The target is a carrier domain-containing protein from an Acidiferrobacteraceae bacterium.

Target sequence: MDEKSVQIQLLNILKPKLELFNKDPGEVALDESLMELGILDSMSFLEFIVSLEEIFQTELDLSELEPSEFSTIQKLSKLIIQSRNGS

Starting binder sequence: QKFFEEAFEIFSKFKDVILYFLEKIDEDDDDDDEEEEIIEEVKEILEEKFEKGPGKDTERILELFKNNDPKRLKRIIKLMKRLFNR

Here is the predicted structure of the unmutated complex.
Amino acid sequence: MDEKSVQIQLLNILKPKLELFNKDPGEVALDESLMELGILDSMSFLEFIVSLEEIFQTELDLSELEPSEFSTIQKLSKLIIQSRNGS
Amino acid sequence: QKFFEEAFEIFSKFKDVILYFLEKIDEDDDDDDEEEEIIEEVKEILEEKFEKGPGKDTERILELFKNNDPKRLKRIIKLMKRLFNR
């Protein structure tokens, strides 16, 4: 599983929210904070995390991370890959 | 950093209903039909008990229960609890 494949899938999960706010997936920079885009609130961010955990069949331990460490597509994709390698 | 404070406030406001949901899901181990009935019961409690107050938090928690099956709801609640126990 490579980082680009994961990033594409993360954008696919976000696609309904992006469409709701008239944003194209290509407009989301991989290092841009998802929390600052305005497409997710705190609860829908939790829903997004659970969705990605289901798709990638992994469990991310975010409790020891600052929000800035998991707020971008790039950082989430690395965490997903690391989580699967450690398991 | 303060991004999750809104979720925490909402979950704290409805803590009793959320704990009731978790307790009922744990009692009903393997019956998917009973899990859906529990979700509908929670929705009715939320609509009846909290309808009288400012409605945005109630609408938000109802939306969460409407959009997610019981298994996902359990995971969302557990994730929120872990984020706020740090």

Every structure and every effect on binding described here is predicted by computation rather than measured.

The first trial makes A7E+I76F in the binder. A7 rests against target S42 and hydrogen-bonds to it through the backbone, while I76 lies on target L46, E47 and V50. The pair is predicted to destabilize the complex severely, so the starting design remains the incumbent, the best so far. E7 still bonds to S42 and F76 reaches target M43, but binder I10 and R60 lose that methionine. Crowding by the larger side chains is plausible, though either edit could be responsible.

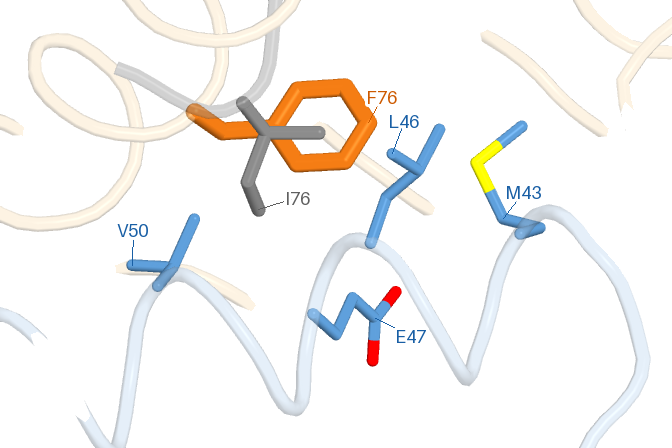
I76F with target M43, L46, E47 and V50; in close-ups the old side chain is gray, the new one orange and the target's residues blue. Dashes in these pictures mark polar contacts in a single prediction; the text goes by what most predictions agree on, which may be fewer bonds.

Trial 2 combines F3I+I76F. Besides position 76, it alters the binder's N-terminal loop, where F3 covers target M35, D41, S42 and F45. This variant is predicted to bind more weakly. I3 keeps M35 and F45, reaches P67 and makes a backbone hydrogen bond to S42, but binder A7 loses its own bond to that serine. A branched side chain may seat the loop differently from a flat ring, although I76F confounds the comparison.

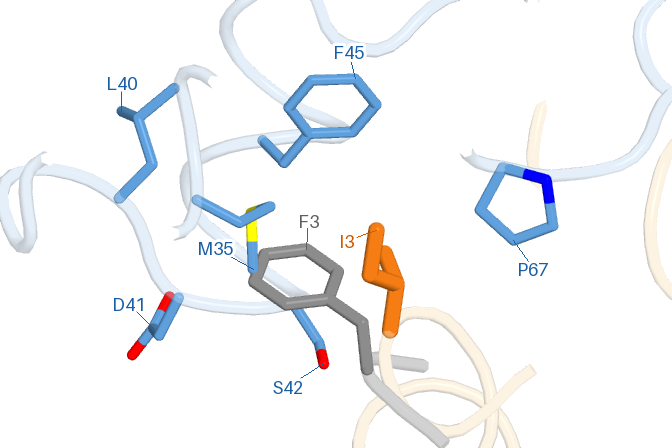
F3I with target M35, D41, S42, F45 and P67.

Trial 3, Q1T, changes the binder's first residue, which leans on target P67. The edit is predicted to be tolerated, without gain, and is not kept. Threonine touches the same proline, suggesting that this contact needs nothing peculiar to glutamine.

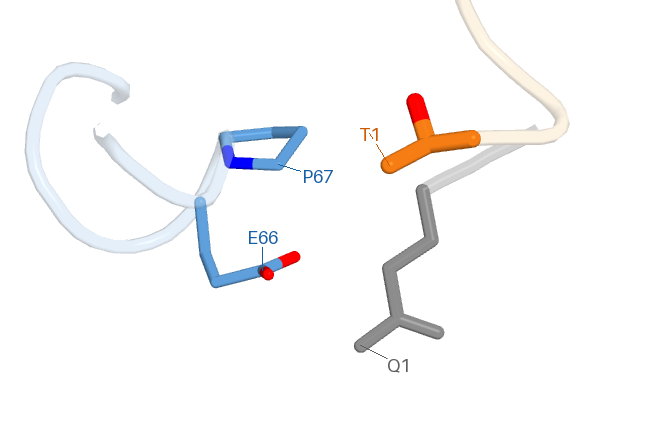
Q1T with target E66 and P67.

In trial 4, R60D reverses a charge in the binder's third helix, where R60 forms a salt bridge with target D41 and touches M43. Predicted affinity is essentially unchanged, and the incumbent stands. D60 has no lasting contact with the target. The bridge may be worth little, as is common when water competes for both charges.

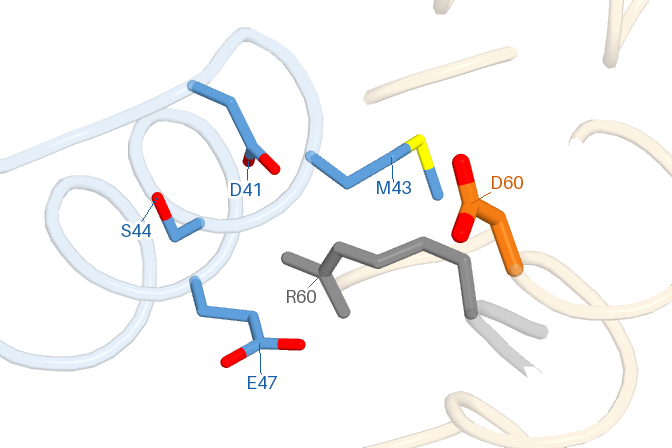
R60D with target D41, M43, S44 and E47.

Trial 5 introduces E6Y+R86Y. Binder E6 only grazes target S42, whereas the C-terminal R86 hydrogen-bonds to the backbone of target S63 and L65. Together the edits are expected to reduce affinity. Y6 merely brushes target D41, S42 and M43, and Y86 finds no stable partner. The rings seem to add little packing in return for the lost bonds, but their separate effects are unknown.

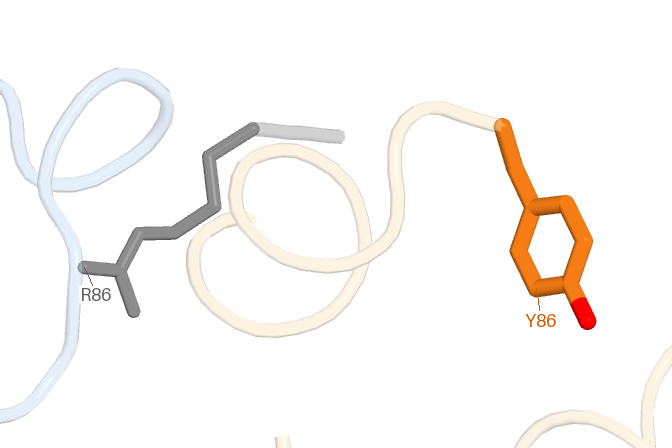
R86Y, with the old binder laid onto the new pose and no target residue close enough to be drawn.

Trial 6 tests I61Y, at a residue of the binder's third helix that scarcely reaches target M43. The edit is predicted to be damaging. Y61 does settle against M43, while the distant binder R86 slips off target S63. The contacts offer no clear explanation, and they show that an added contact need not improve a design.

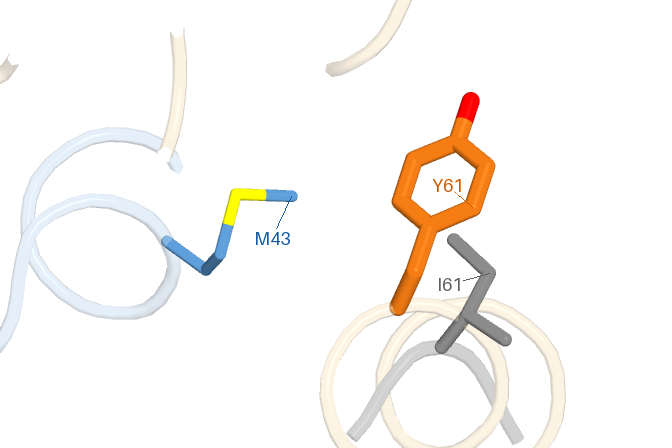
I61Y with target M43.

In trial 7, F11W enlarges a ring in the binder's first helix that touches target M43. The change is predicted to be neutral and is set aside. W11 makes no consistent contact with the target, so the original contact with M43 is probably dispensable.

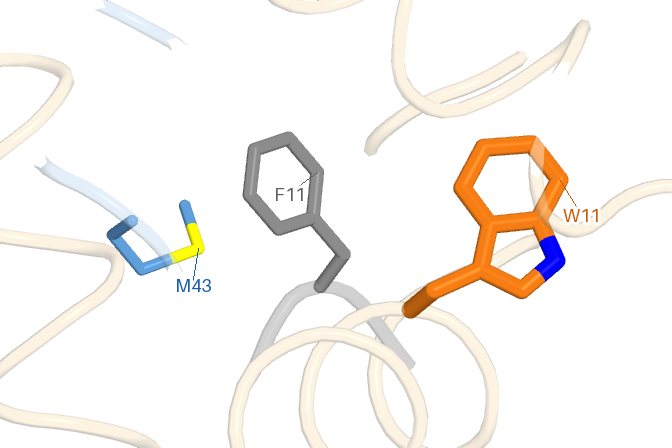
F11W with target M43.

Trial 8 brings together Q1N+R60D+R72F+I76V. Binder Q1, R60 and I76 have the partners already described, and R72, in the fourth helix, hydrogen-bonds to target S51, pairs with E54 and lies against V50. The combination is predicted to bind more weakly. N1 retains target P67, but F72 offers only packing against E47 and V50, and V76 touches V50 alone. Since R60D was tolerated by itself, suspicion falls on the lost polar bonds at 72 and the thinner packing at 76.

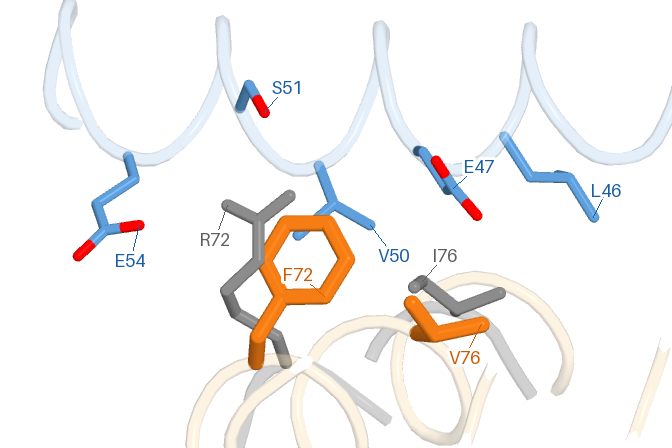
R72F and I76V with target L46, E47, V50, S51 and E54.

Trial 9 makes the single edit E6P, replacing the glutamate that skims target S42 near the start of the binder's first helix. It is predicted to stabilize the complex, and the variant becomes the incumbent. P6 now sits against S42. Proline is often comfortable in a helix's first turn and may stiffen this segment, and the edit also removes a negative charge near an acidic target. Binder R86 loses its contacts with target S63, so these appear inessential.

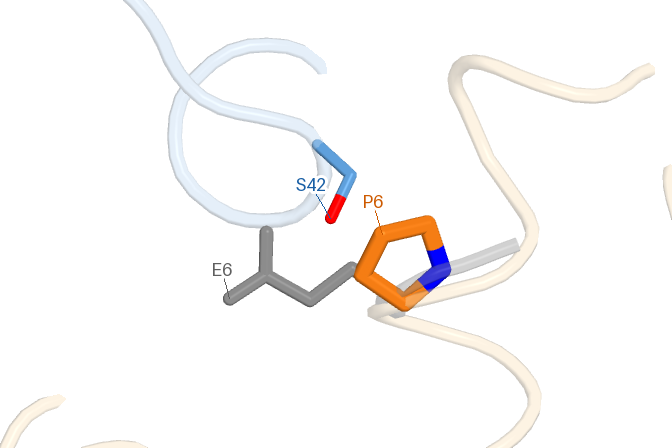
E6P with target S42.

Trial 10, F4Y, adds a hydroxyl to a binder ring nestled among target M35, F45, L46 and F70. The edit is expected to reduce affinity and is dropped. Y4 retains only F70, and binder F3 loses target D41. This hydrophobic patch probably has neither room nor a hydrogen-bonding partner for the hydroxyl.

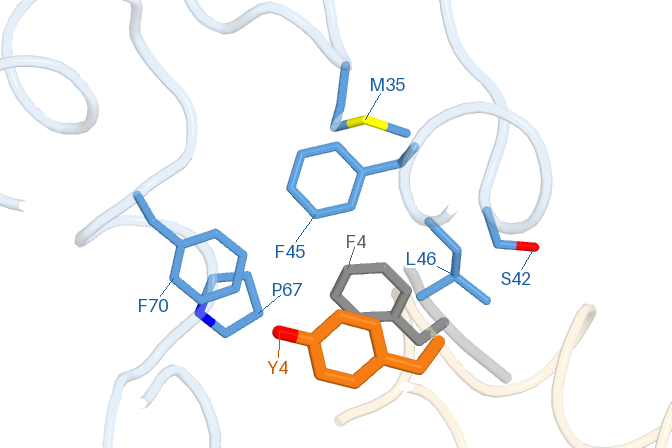
F4Y with target M35, S42, F45, L46, P67 and F70.

Trial 11 applies Q1S+F11Y+K13R+R75K. In the incumbent, Q1 is only just in contact with target P67, F11 touches M43, K13 has no regular partner, and R75 lies on V50 and pairs with E53. The set is predicted to be advantageous, and all four edits are carried forward. S1 rests on P67, and K75 keeps V50 while moving its salt bridge to E54. Neither Y11 nor R13 engages the target, but binder A7 and M80 gain target M43. A subtle reseating may explain the gain, which cannot be assigned to any one edit.

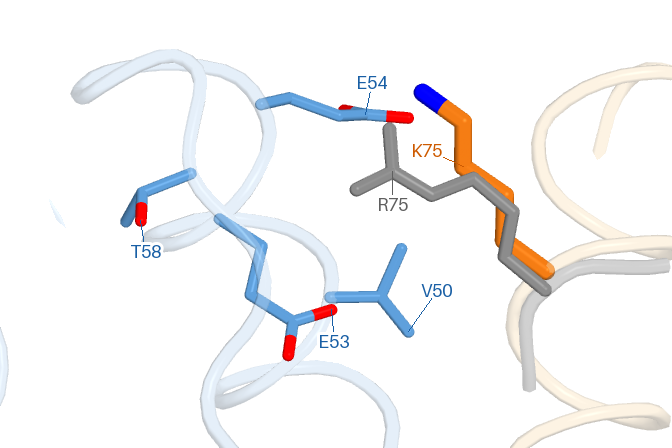
R75K with target V50, E53, E54 and T58.

Trial 12 consists of F3N+P6S+R60Q+N68Y. Binder F3 spans the target patch around M35 and F45, R60 now bridges to both D41 and E47, and P6 and N68 lightly touch S42 and E47 respectively. The variant is predicted to destabilize the complex. Y68 gains packing against E47, but N3, S6 and Q60 make only glancing contacts, and binder F4 loses target M35 and S42. A small amide is probably a poor cover for the hydrophobic patch, and giving up the proline may add to the cost.

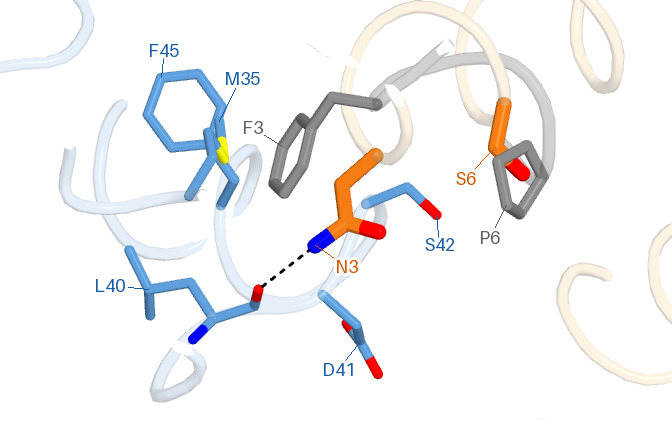
F3N and P6S with target M35, L40, D41, S42 and F45.

In trial 13, F4L+L83K alters both ends of the binder. F4 contacts target M35, S42, F45, L46, P67 and F70, and L83 lies against target L62. The pair is predicted to bind more tightly and gives a new incumbent. L4 keeps S42, P67 and F70, while binder F3 extends to target L40. K83 still packs against L62 and adds hydrogen bonds to the backbone of L62 and L65, and binder R82 gains a salt bridge to target E53. Lysine suits such a loop, offering a hydrocarbon stem and an amine for exposed carbonyls, though neither edit is tested alone.

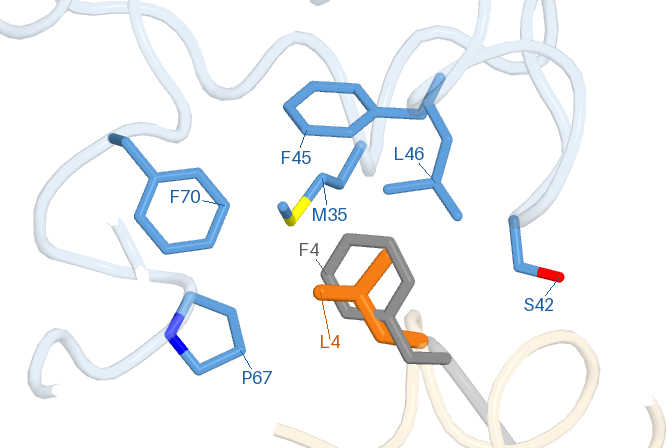
F4L with target M35, S42, F45, L46, P67 and F70.

Trial 14 returns to A7E, now by itself. The binder's alanine sits against target S42 and M43, with its backbone bonded to S42. The edit is predicted to be strongly damaging. E7 hydrogen-bonds to S42 and the backbone of M43 and reaches L46, but binder F3, P6 and I10 lose target L40, S42 and M43 respectively. A bulky carboxylate in this close fit probably pushes its neighbors away and is costly to shield from water. This edit could also account for much of the loss in the first trial.

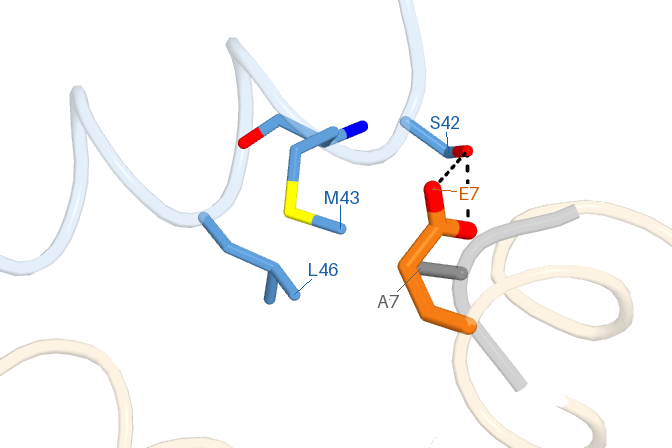
A7E with target S42, M43 and L46.

Trial 15, R82K, exchanges a binder arginine that forms salt bridges with target E53 and E59. Affinity is expected to stay about the same, and the incumbent is retained. K82 only brushes target E59, D61 and S63. A positive charge near these acidic residues may serve as well as any particular pairing.

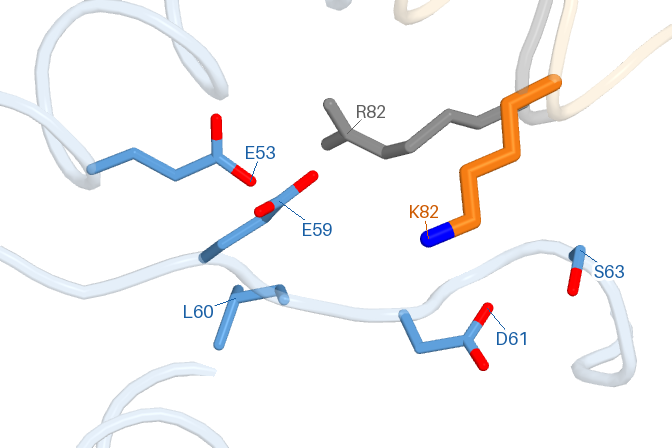
R82K with target E53, E59, L60, D61 and S63.

Trial 16 makes F3L+P6R+I10V+I76V. Binder F3 covers target M35, L40, D41, S42 and F45, P6 meets S42, I10 meets M43, and I76 rests on E47 and V50. The variant is predicted to bind far more weakly. No reliable bound arrangement emerges, so its contacts cannot be read. Shrinking three hydrophobic side chains while removing the proline may take away too much support at once.

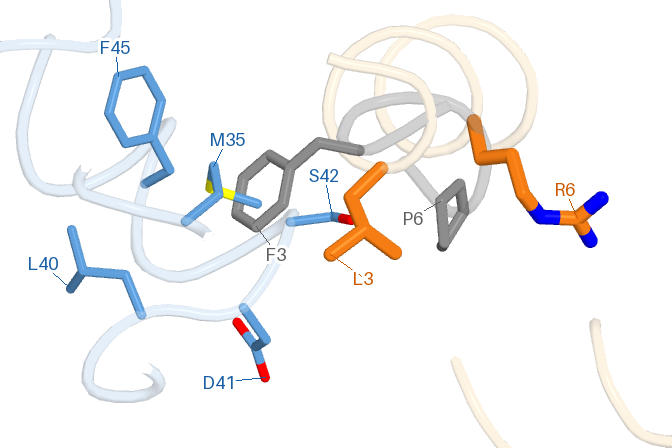
F3L and P6R with target M35, L40, D41, S42 and F45.

Trial 17 tries S1Y+F3W+R60Q+I76Y. Binder S1 touches target P67, R60 pairs with D41 and E47, and F3 and I76 occupy the sites just described. These edits are expected to reduce affinity sharply. The placement of the binder is again too uncertain to interpret. Three enlarged side chains may overfill the interface, but no single cause can be identified.

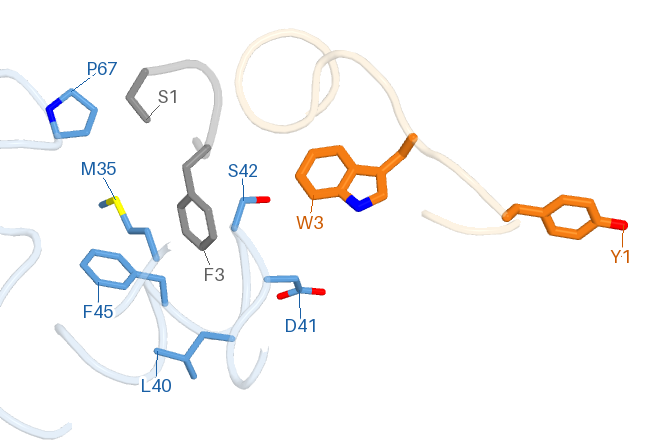
F3W and S1Y with target M35, L40, D41, S42, F45 and P67, the variant laid onto the earlier design's pose.

The best design overall is the incumbent from trial 13, carrying Q1S+F4L+E6P+F11Y+K13R+R75K+L83K. It is predicted to bind far more tightly than the starting design, and its interface is modelled with confidence.

Final binder sequence: SKFLEPAFEIYSRFKDVILYFLEKIDEDDDDDDEEEEIIEEVKEILEEKFEKGPGKDTERILELFKNNDPKRLKKIIKLMKRKFNR

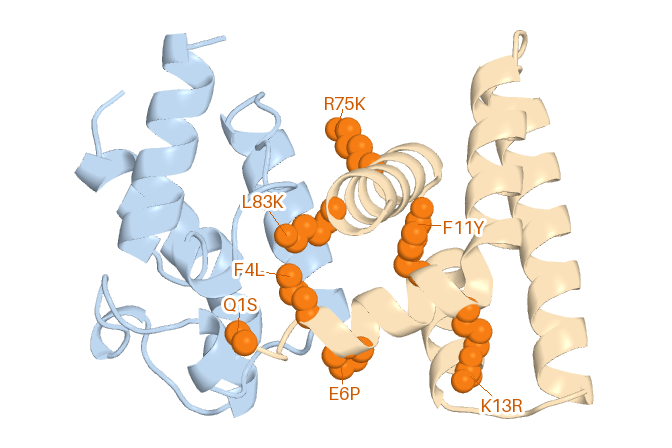
The whole final complex, with the target pale blue, the binder pale orange and the side chains that differ from the start as orange spheres.

The predictions favor a binder that fits closely around target S42 and covers the hydrophobic surfaces beside it. That means proline at binder position 6, a small alanine at 7, and phenylalanine at 3 over target M35, L40 and F45, with a nonpolar leucine or phenylalanine at 4. Binder I10, L64 and M80 surround target M43, while I76, L79 and F84 cover the helix face bearing L46, I49 and V50. Every variant that replaces F3 or I76 fares worse, although those edits always come with others.

Around this core, the predictions favor long, positively charged side chains: binder R72 and K75 toward target E54, arginine or lysine at 82 near E53 and E59, and K83 against the loop backbone at L62 and L65. Not every salt bridge appears necessary, and binder positions 1, 11, 60 and 82 each tolerate a substitution. The clearest things to avoid are glutamate at 7, tyrosine at 4 or 61, and changing the size of several packed side chains at once.